Biochemist: What surface of the target does this binder cover?

Structural biologist: A largely helical patch of a Streptomyces DUF6197 family protein, rich in aromatic side chains and bordered by charges. The 93-residue minibinder meets it with helices 2 and 3. All structures and binding effects here are computed predictions, not measurements.

Biochemist: The target sequence is: MTNPQLAAVYEKAADVIRLNHHHKGAFYDGMATLTRERSQVAVCSLGALSLVLTGSPQPPADFDDCDPTYQDAVWFLSWRIQSAVVSEDPEERIADWNDQSERTEEEVAAAFESAARDIEFMFAAPALKAVA

The starting binder, our first reference, is: MRRRREEEEEEEEEEEDEEDEEREEIKRELKERIFPIKLEQAKRNGDPESKLEAKKTLLSILFQHAENKGISIREMMKILAEVEAEVAAILNQ

This is the structural model for those sequences.
């Protein structure tokens, strides 16, 4: 699915990263859930996407059989980032990029915002005319 | 854990042969467009400006195919990953 909906998902994911803060090493800060709701704890990049789309920072267990919008978001982001892992699994590529020691919260949020702008640029005008 | 090359259940995947042919045609078209881009990147040793330009070019190619063929971004990214691996193998032979 290539549409404005995906751009909104990325914009919301950037907001999540800034509001909940960025986490490395796991999809979300499990220790923080002892005192906060799972929707409010720090998240990694995949956790942010999952939170926006499903309300939970725990990604779908079966990537190949889940919400097509989540699949699209993961694939498109995985193509845009520079991962050190050469893998056919886009979630693995994103997880590697997310966990790099130099990765900052602002870089993650900016990556989501940049992806949103590219989606809007690529599909906005023709998609609006075609879908109407 | 060794090599898992099963798969063979071609019972009714026959009906999807037309879909496979379409996908292979798209792969051929992408290879023709992507090969010179990757060759240029290899010649420039992948400097940051070359990488950014290549990504922008690939984005425009994806947009053209996704819009014109009605293919999801997910599917285009899968096809692109396959093509990039095949082109890389050729360039590294």
């Amino acid at each position: 699915m290539t549409n404005p909906q995906l751009a909104a998902v990325y914009e919301k994911a950037a907001d999540v990263i800034r509001l909940n803060h960025h986490h490395k090493g796991a999809f979300y800060d499990g220790m923080a859930t002892l005192t906060r709701e799972r929707s409010q704890v720090a998240v990694c990049s995949l956790g942010a996407l999952s939170l926006v789309l499903t309300g939970s920072p725990q990604p779908p267990a079966d990537f190949d059989d889940c919400d097509p919008t989540y699949q699209d978001a993961v694939w498109f982001l995985s193509w845009r980032i520079q991962s050190a892992v050469v893998s056919e699994d886009p979630e693995e590529r994103i997880a590697d990029w997310n966990d790099q020691s130099e990765r900052t919260e602002e870089e993650v949020a900016a990556a989501f915002e940049s992806a949103a702008r590219d989606i809007e640029f690529m599909f906005a005008a023709p998609a609006l005319k075609a879908v109407a | 854990m060794r090599r898992r090359r099963e798969e063979e259940e071609e019972e009714e995947e026959e009906e999807e042969d037309e879909e496979d042919e379409e996908r292979e045609e798209i792969k051929r078209e992408l290879k023709e467009r992507i090969f010179p881009i990757k060759l240029e990147q290899a010649k420039r040793n992948g400097d940051p400006e070359s990488k950014l330009e290549a990504k922008k070019t690939l984005l425009s190619i994806l947009f053209q195919h996704a819009e014109n063929k009605g293919i999801s971004i997910r599917e285009m990214m899968k096809i692109l990953a396959e093509v990039e691996a095949e082109v890389a193998a050729i360039l590294n032979q």

Is the F63M mutant an improvement for binding?

Structural biologist: Yes, a predicted improvement, and it becomes the reference. Met63, on helix 2, lies against the target's Met122 and Phe123, as the phenylalanine did. The binder shifts: its Lys56 gains a salt bridge to target Asp118, though near Arg80, while its Leu59 leaves Phe76 and Asp118. Shedding the rigid ring may allow a better seating.

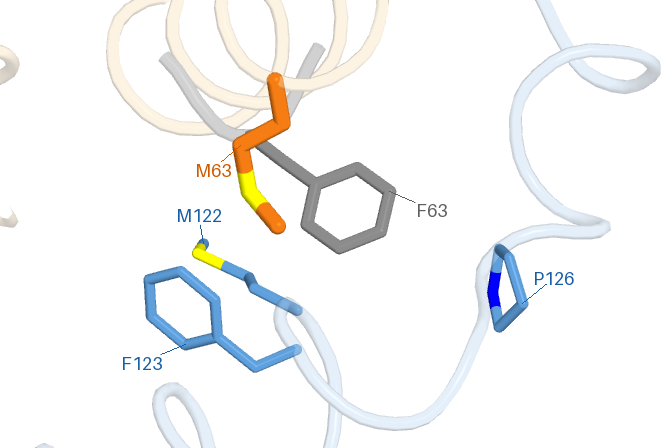
F63M beside target Met122, Phe123 and Pro126, with the old side chain gray, the new orange and target residues blue. Dashes in these pictures mark polar contacts in a single prediction; the text goes by what most predictions agree on, which may be fewer bonds.

Biochemist: Would I regret ordering M63G?

Structural biologist: No, predicted binding improves, so we keep it. Gly63 only grazes Met122 and Phe123, and the binder moves again. Its Lys55 trades target Trp79 for a salt bridge to Asp118, approaching Arg80, while its Lys56 leaves Arg80 and rests on Phe121. I infer that room at 63 matters more than packing.

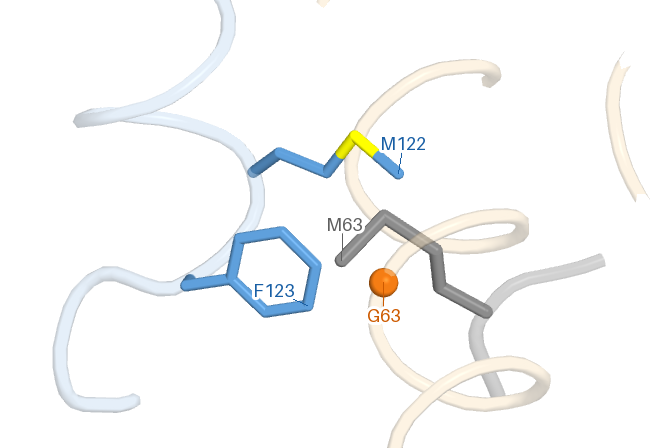
M63G with target Met122 and Phe123.

Biochemist: Would a mutant with E6R, E7S and R74S be preferred over the reference?

Structural biologist: Yes, it is predicted to bind better and takes over. Positions 6 and 7, on helix 1, have no lasting target contact before or after. On helix 3, Ser74 gives up arginine's salt bridge to target Asp72 and hydrogen bond to Gln71, but hydrogen-bonds to Asp72 and nestles against Gln71, Asp72 and Trp75. A small polar residue plausibly suits this edge, though no replacement is tested alone.

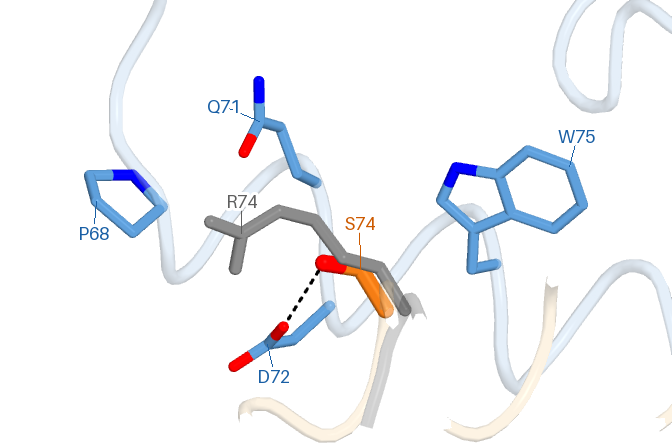
R74S with target Pro68, Gln71, Asp72 and Trp75.

Biochemist: After I73V, does the binder attach better?

Structural biologist: No, about as before in the prediction, so the reference stands. Valine keeps this helix 3 position's contacts with target Asp72, Phe76 and Phe123 and adds Leu6. Either branched hydrophobic residue seems to fit.

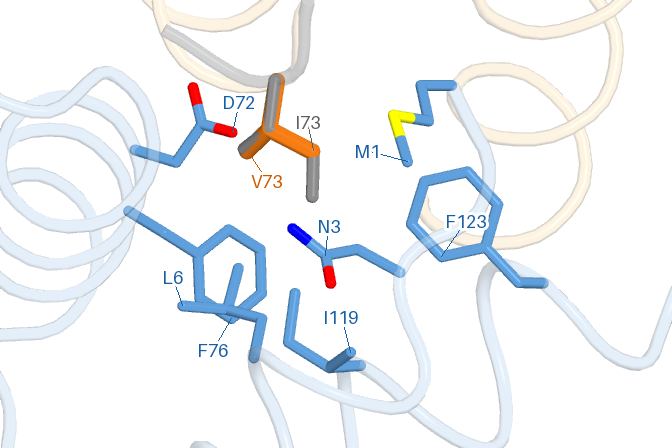
I73V with target Met1, Asn3, Leu6, Asp72, Phe76, Ile119 and Phe123.

Biochemist: What is your best estimate for K55I, L62R, Q64E and I73F together?

Structural biologist: They greatly weaken binding, by this estimate, and are dropped. No reliable bound arrangement emerges, so I can only reason from the old contacts. Ile55 cannot form the Asp118 salt bridge, Arg62 puts charge near target Met122, and Phe73 may crowd Phe76. Gln64 had no stable partner. The blame cannot be divided.

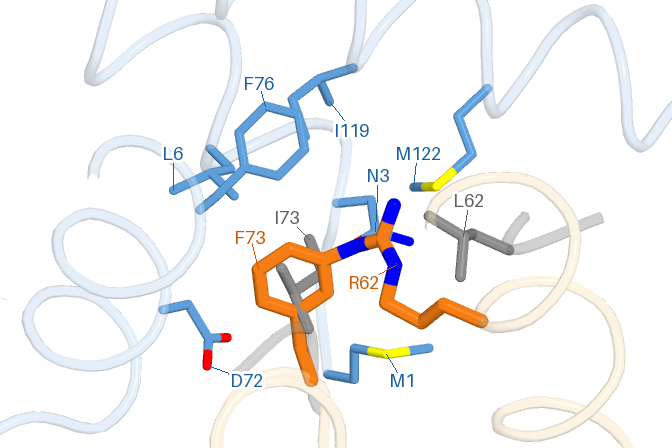
I73F and L62R with target Met1, Asn3, Leu6, Asp72, Phe76, Ile119 and Met122.

Biochemist: Would you expect Q64E, I73M and L80F to destabilise the complex?

Structural biologist: Yes, it is likely destabilised, so we leave them. Glu64 stays free of the target, Met73 adds target Met122 to its contacts, and Phe80, on helix 3, sits on Trp79 as leucine did. Binder Ser74 loses its packing against Asp72. The longer or bulkier side chains may disturb the fit of helix 3.

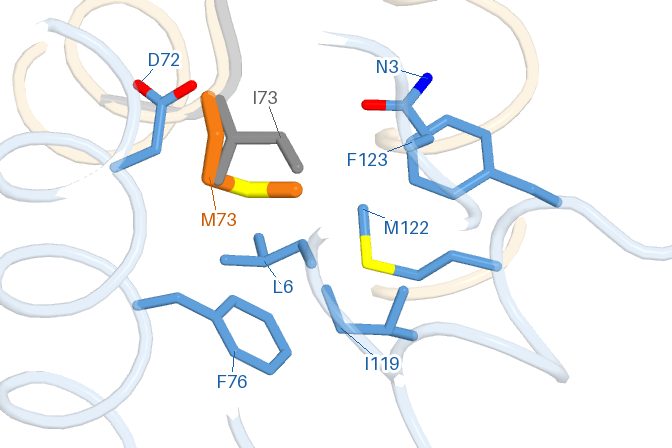
I73M with target Asn3, Leu6, Asp72, Phe76, Ile119, Met122 and Phe123.

Biochemist: Is L62F an improvement on the reference?

Structural biologist: No, the prediction is a large step backward, and leucine stays. Both side chains merely brush target Met122 from helix 2, so the contacts don't explain it. Perhaps the ring upsets the binder's own packing.

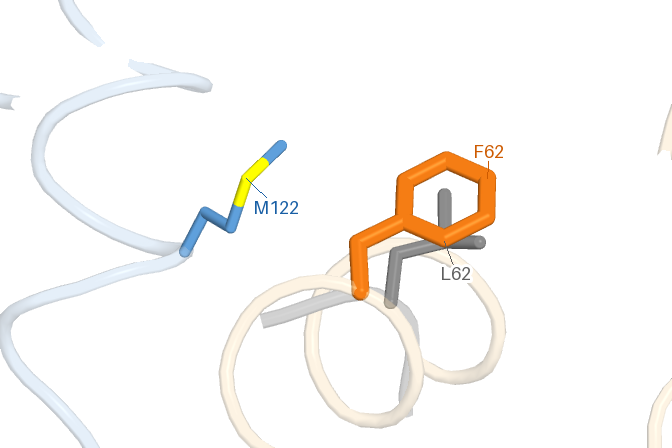
L62F with target Met122.

Biochemist: Would I regret ordering K55V, L62V, A66L and S72V together?

Structural biologist: Probably; predicted binding gets much worse, with no trustworthy placement, and none is kept. Val55 cannot pair with target Asp118, and Leu66 adds bulk where alanine met Phe123. Binder Leu62 and the loop residue Ser72 only skimmed Met122 and Asp72, respectively. The salt bridge is again a suspect, but unproven.

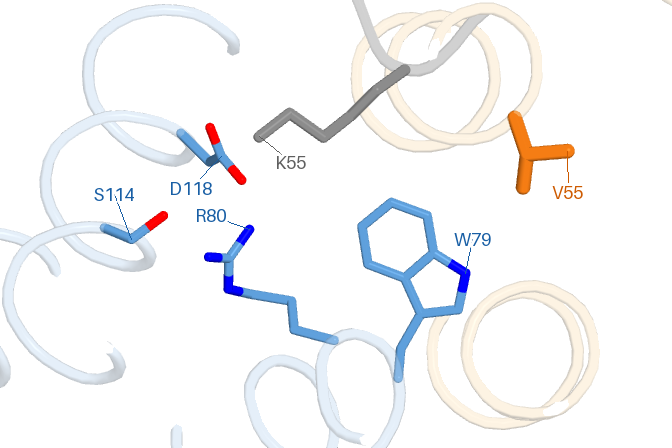
K55V, laid onto the reference's pose, with target Trp79, Arg80, Ser114 and Asp118.

Biochemist: Would the mutant with L58I, S60T, K69H and I73V be preferred?

Structural biologist: Yes, it is predicted to bind better and becomes the reference. On helix 2, Ile58 keeps the contact with target Trp79, Thr60 swaps a glancing touch of Phe121 for packing against Lys129, and position 69 stays uninvolved. Val73 again reaches Leu6, and binder Leu62 settles onto Met122. Since I73V alone was neutral, the gain presumably needs some of the others.

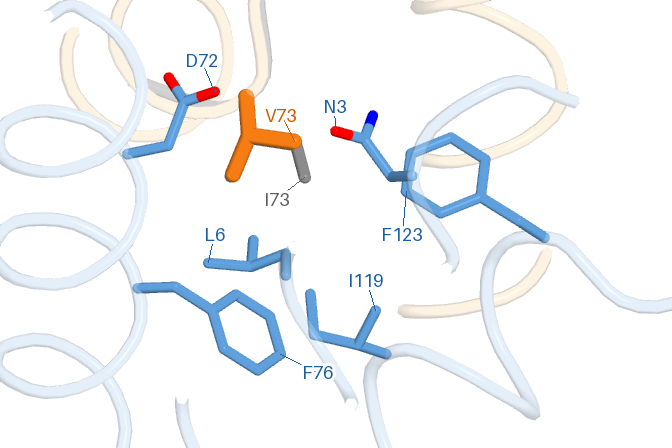
I73V with target Asn3, Leu6, Asp72, Phe76, Ile119 and Phe123.

Biochemist: Does the binder attach better after M77I?

Structural biologist: No, far less well in the model, so methionine stays. From helix 3, Met77 spans target Trp75, Phe76 and Trp79. Isoleucine touches Asp72 but misses Trp79, and the binder shifts, making new contacts with Arg80 and Phe123 while losing the Asp118 salt bridge and Lys56's hold on Phe121. These rings seem to need a long, flexible chain.

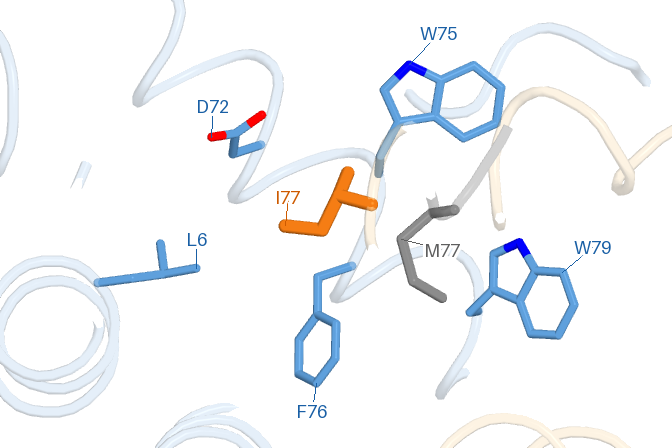
M77I with target Leu6, Asp72, Trp75, Phe76 and Trp79.

Biochemist: Do Q64E, E67A and A81F strengthen, weaken or preserve binding?

Structural biologist: They preserve it, by this estimate, and the reference is unchanged. None of these positions had a persistent contact. Now Glu64 forms a salt bridge with target Lys129, Ala67 meets Pro126, and Phe81, on helix 3, meets Glu88 and Arg93. Such peripheral contacts may be too exposed to add much.

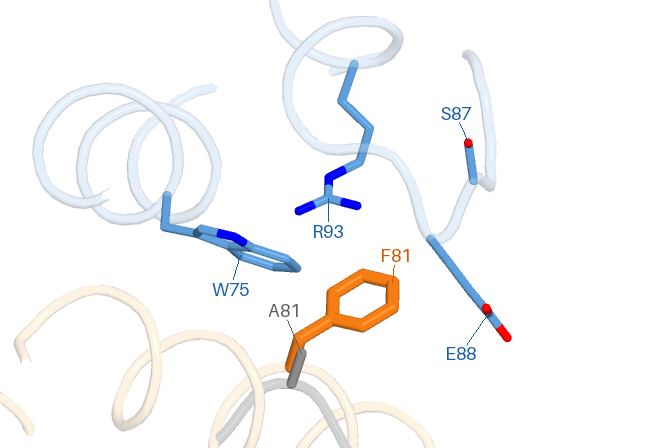
A81F with target Trp75, Ser87, Glu88 and Arg93.

Biochemist: Would you expect K78L to destabilise the complex?

Structural biologist: Yes, it is likely destabilised, and we keep lysine. Either residue leans on target Trp75 from helix 3, and binder Ser74 even gains hydrogen bonds to the Gln71 and Asp72 backbone, so the contacts leave this unexplained. Lysine's positive charge might suit the aromatic ring.

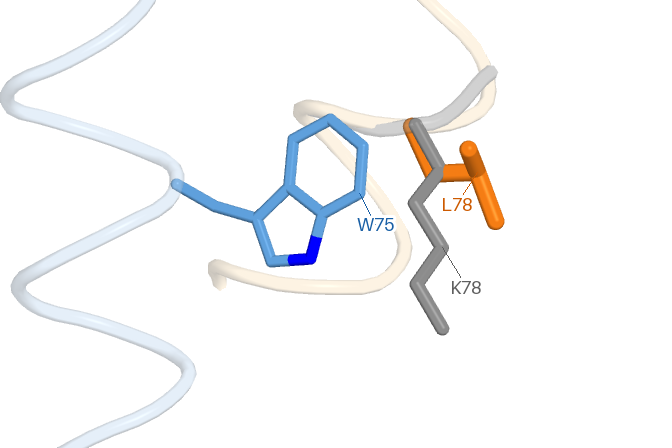
K78L with target Trp75.

Biochemist: Is the mutant with T60S, V73I, M77S and E82K an improvement?

Structural biologist: No, it is a large predicted step backward and is discarded. Ser77 retains only target Trp75, losing Phe76 and Trp79. Ser60 lets go of Lys129, Ile73 exchanges Leu6 for Met122, and position 82 remains unengaged. Binder Leu59 also loses Met122. Given M77I, I suspect the missing methionine most, though it isn't isolated here.

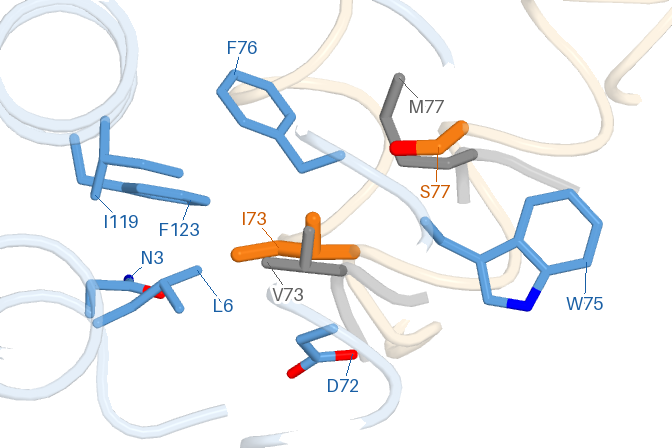
V73I and M77S with target Asn3, Leu6, Asp72, Trp75, Phe76, Ile119 and Phe123.

Biochemist: Would I regret ordering Q64E alone?

Structural biologist: Not really; predicted binding is unchanged, as is the reference. Neither residue holds a contact from this helix 2 position, and the Lys129 salt bridge doesn't recur. That suggests the earlier losses involving Q64E came from the accompanying replacements.

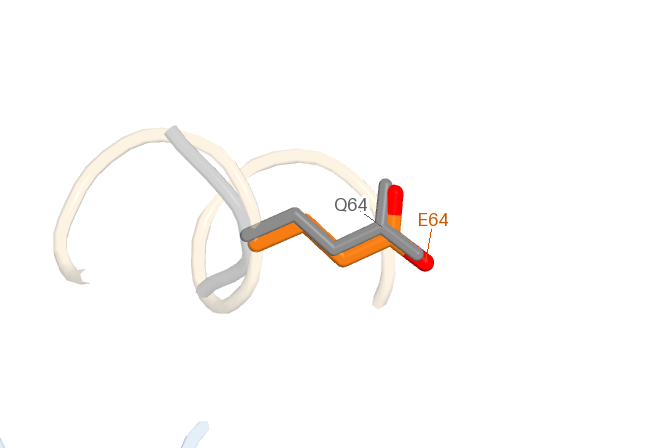
Q64E, with no target residue near enough to draw.

Biochemist: Would L59A, L80H and E84S together be preferred over the reference?

Structural biologist: No, the reference is predicted to bind far better and stays. The mutant finds no dependable binding position. Leu59, on helix 2, lay among target Phe76, Trp79, Asp118, Phe121 and Met122, where alanine probably leaves a cavity. On helix 3, Leu80 packed against Trp79 and Glu84 hydrogen-bonded to it. All three replacements alter that tryptophan's partners, so any could contribute.

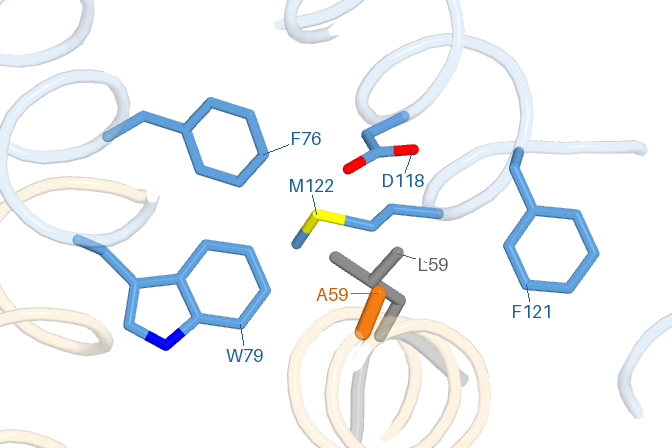
L59A with target Phe76, Trp79, Asp118, Phe121 and Met122.

Biochemist: After A66H, does the binder attach better?

Structural biologist: No, less well by prediction, so it is not adopted. In the reference, Ala66 on helix 2 just grazes target Phe123. Histidine presses against Phe123 and Asn3 and hydrogen-bonds to Asn3. Fitting a polar ring here may cost more than those contacts return.

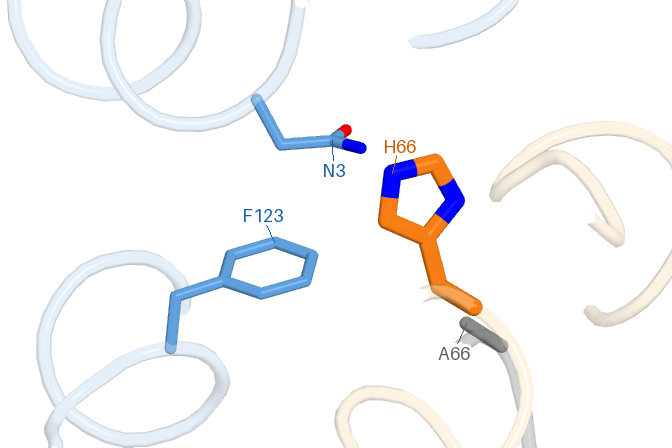
A66H with target Asn3 and Phe123.

Biochemist: Which design is best overall?

Structural biologist: The one carrying E6R, E7S, L58I, S60T, F63G, K69H, I73V and R74S. It is predicted to bind far better than the start, with a confidently modelled interface.

Its sequence is: MRRRRRSEEEEEEEEEDEEDEEREEIKRELKERIFPIKLEQAKRNGDPESKLEAKKTILTILGQHAENHGISVSEMMKILAEVEAEVAAILNQ

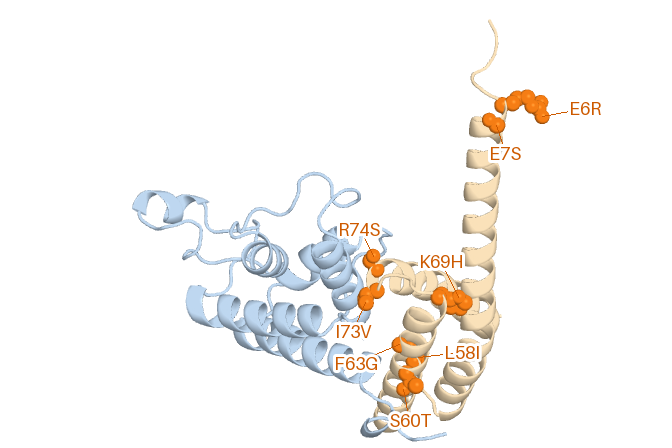
The final complex, with the target pale blue, the binder pale orange and side chains that differ from the start as orange spheres.

Biochemist: So what does this target want from a binder?

Structural biologist: The predictions favor aliphatic side chains against its aromatic patch: flexible Met77 across Trp75, Phe76 and Trp79, Leu59 between Trp79 and Met122, valine or isoleucine at 73 by Phe76 and Phe123, and Ile58 and Leu80 on Trp79. Around these, the best design pairs binder Lys55 with target Asp118, Ser74 with Asp72, Lys78 with Trp75 and Glu84 with Trp79. Among these positions, only Met77 and Lys78 show a predicted loss when replaced alone.

Near target Met122 and Phe123, the predictions favor restraint: glycine at binder position 63, alanine at 66 and leucine at 62. They argue against rings at those positions, shortening Met77, swapping Lys78 for leucine, or assuming that extra contacts at the rim will help.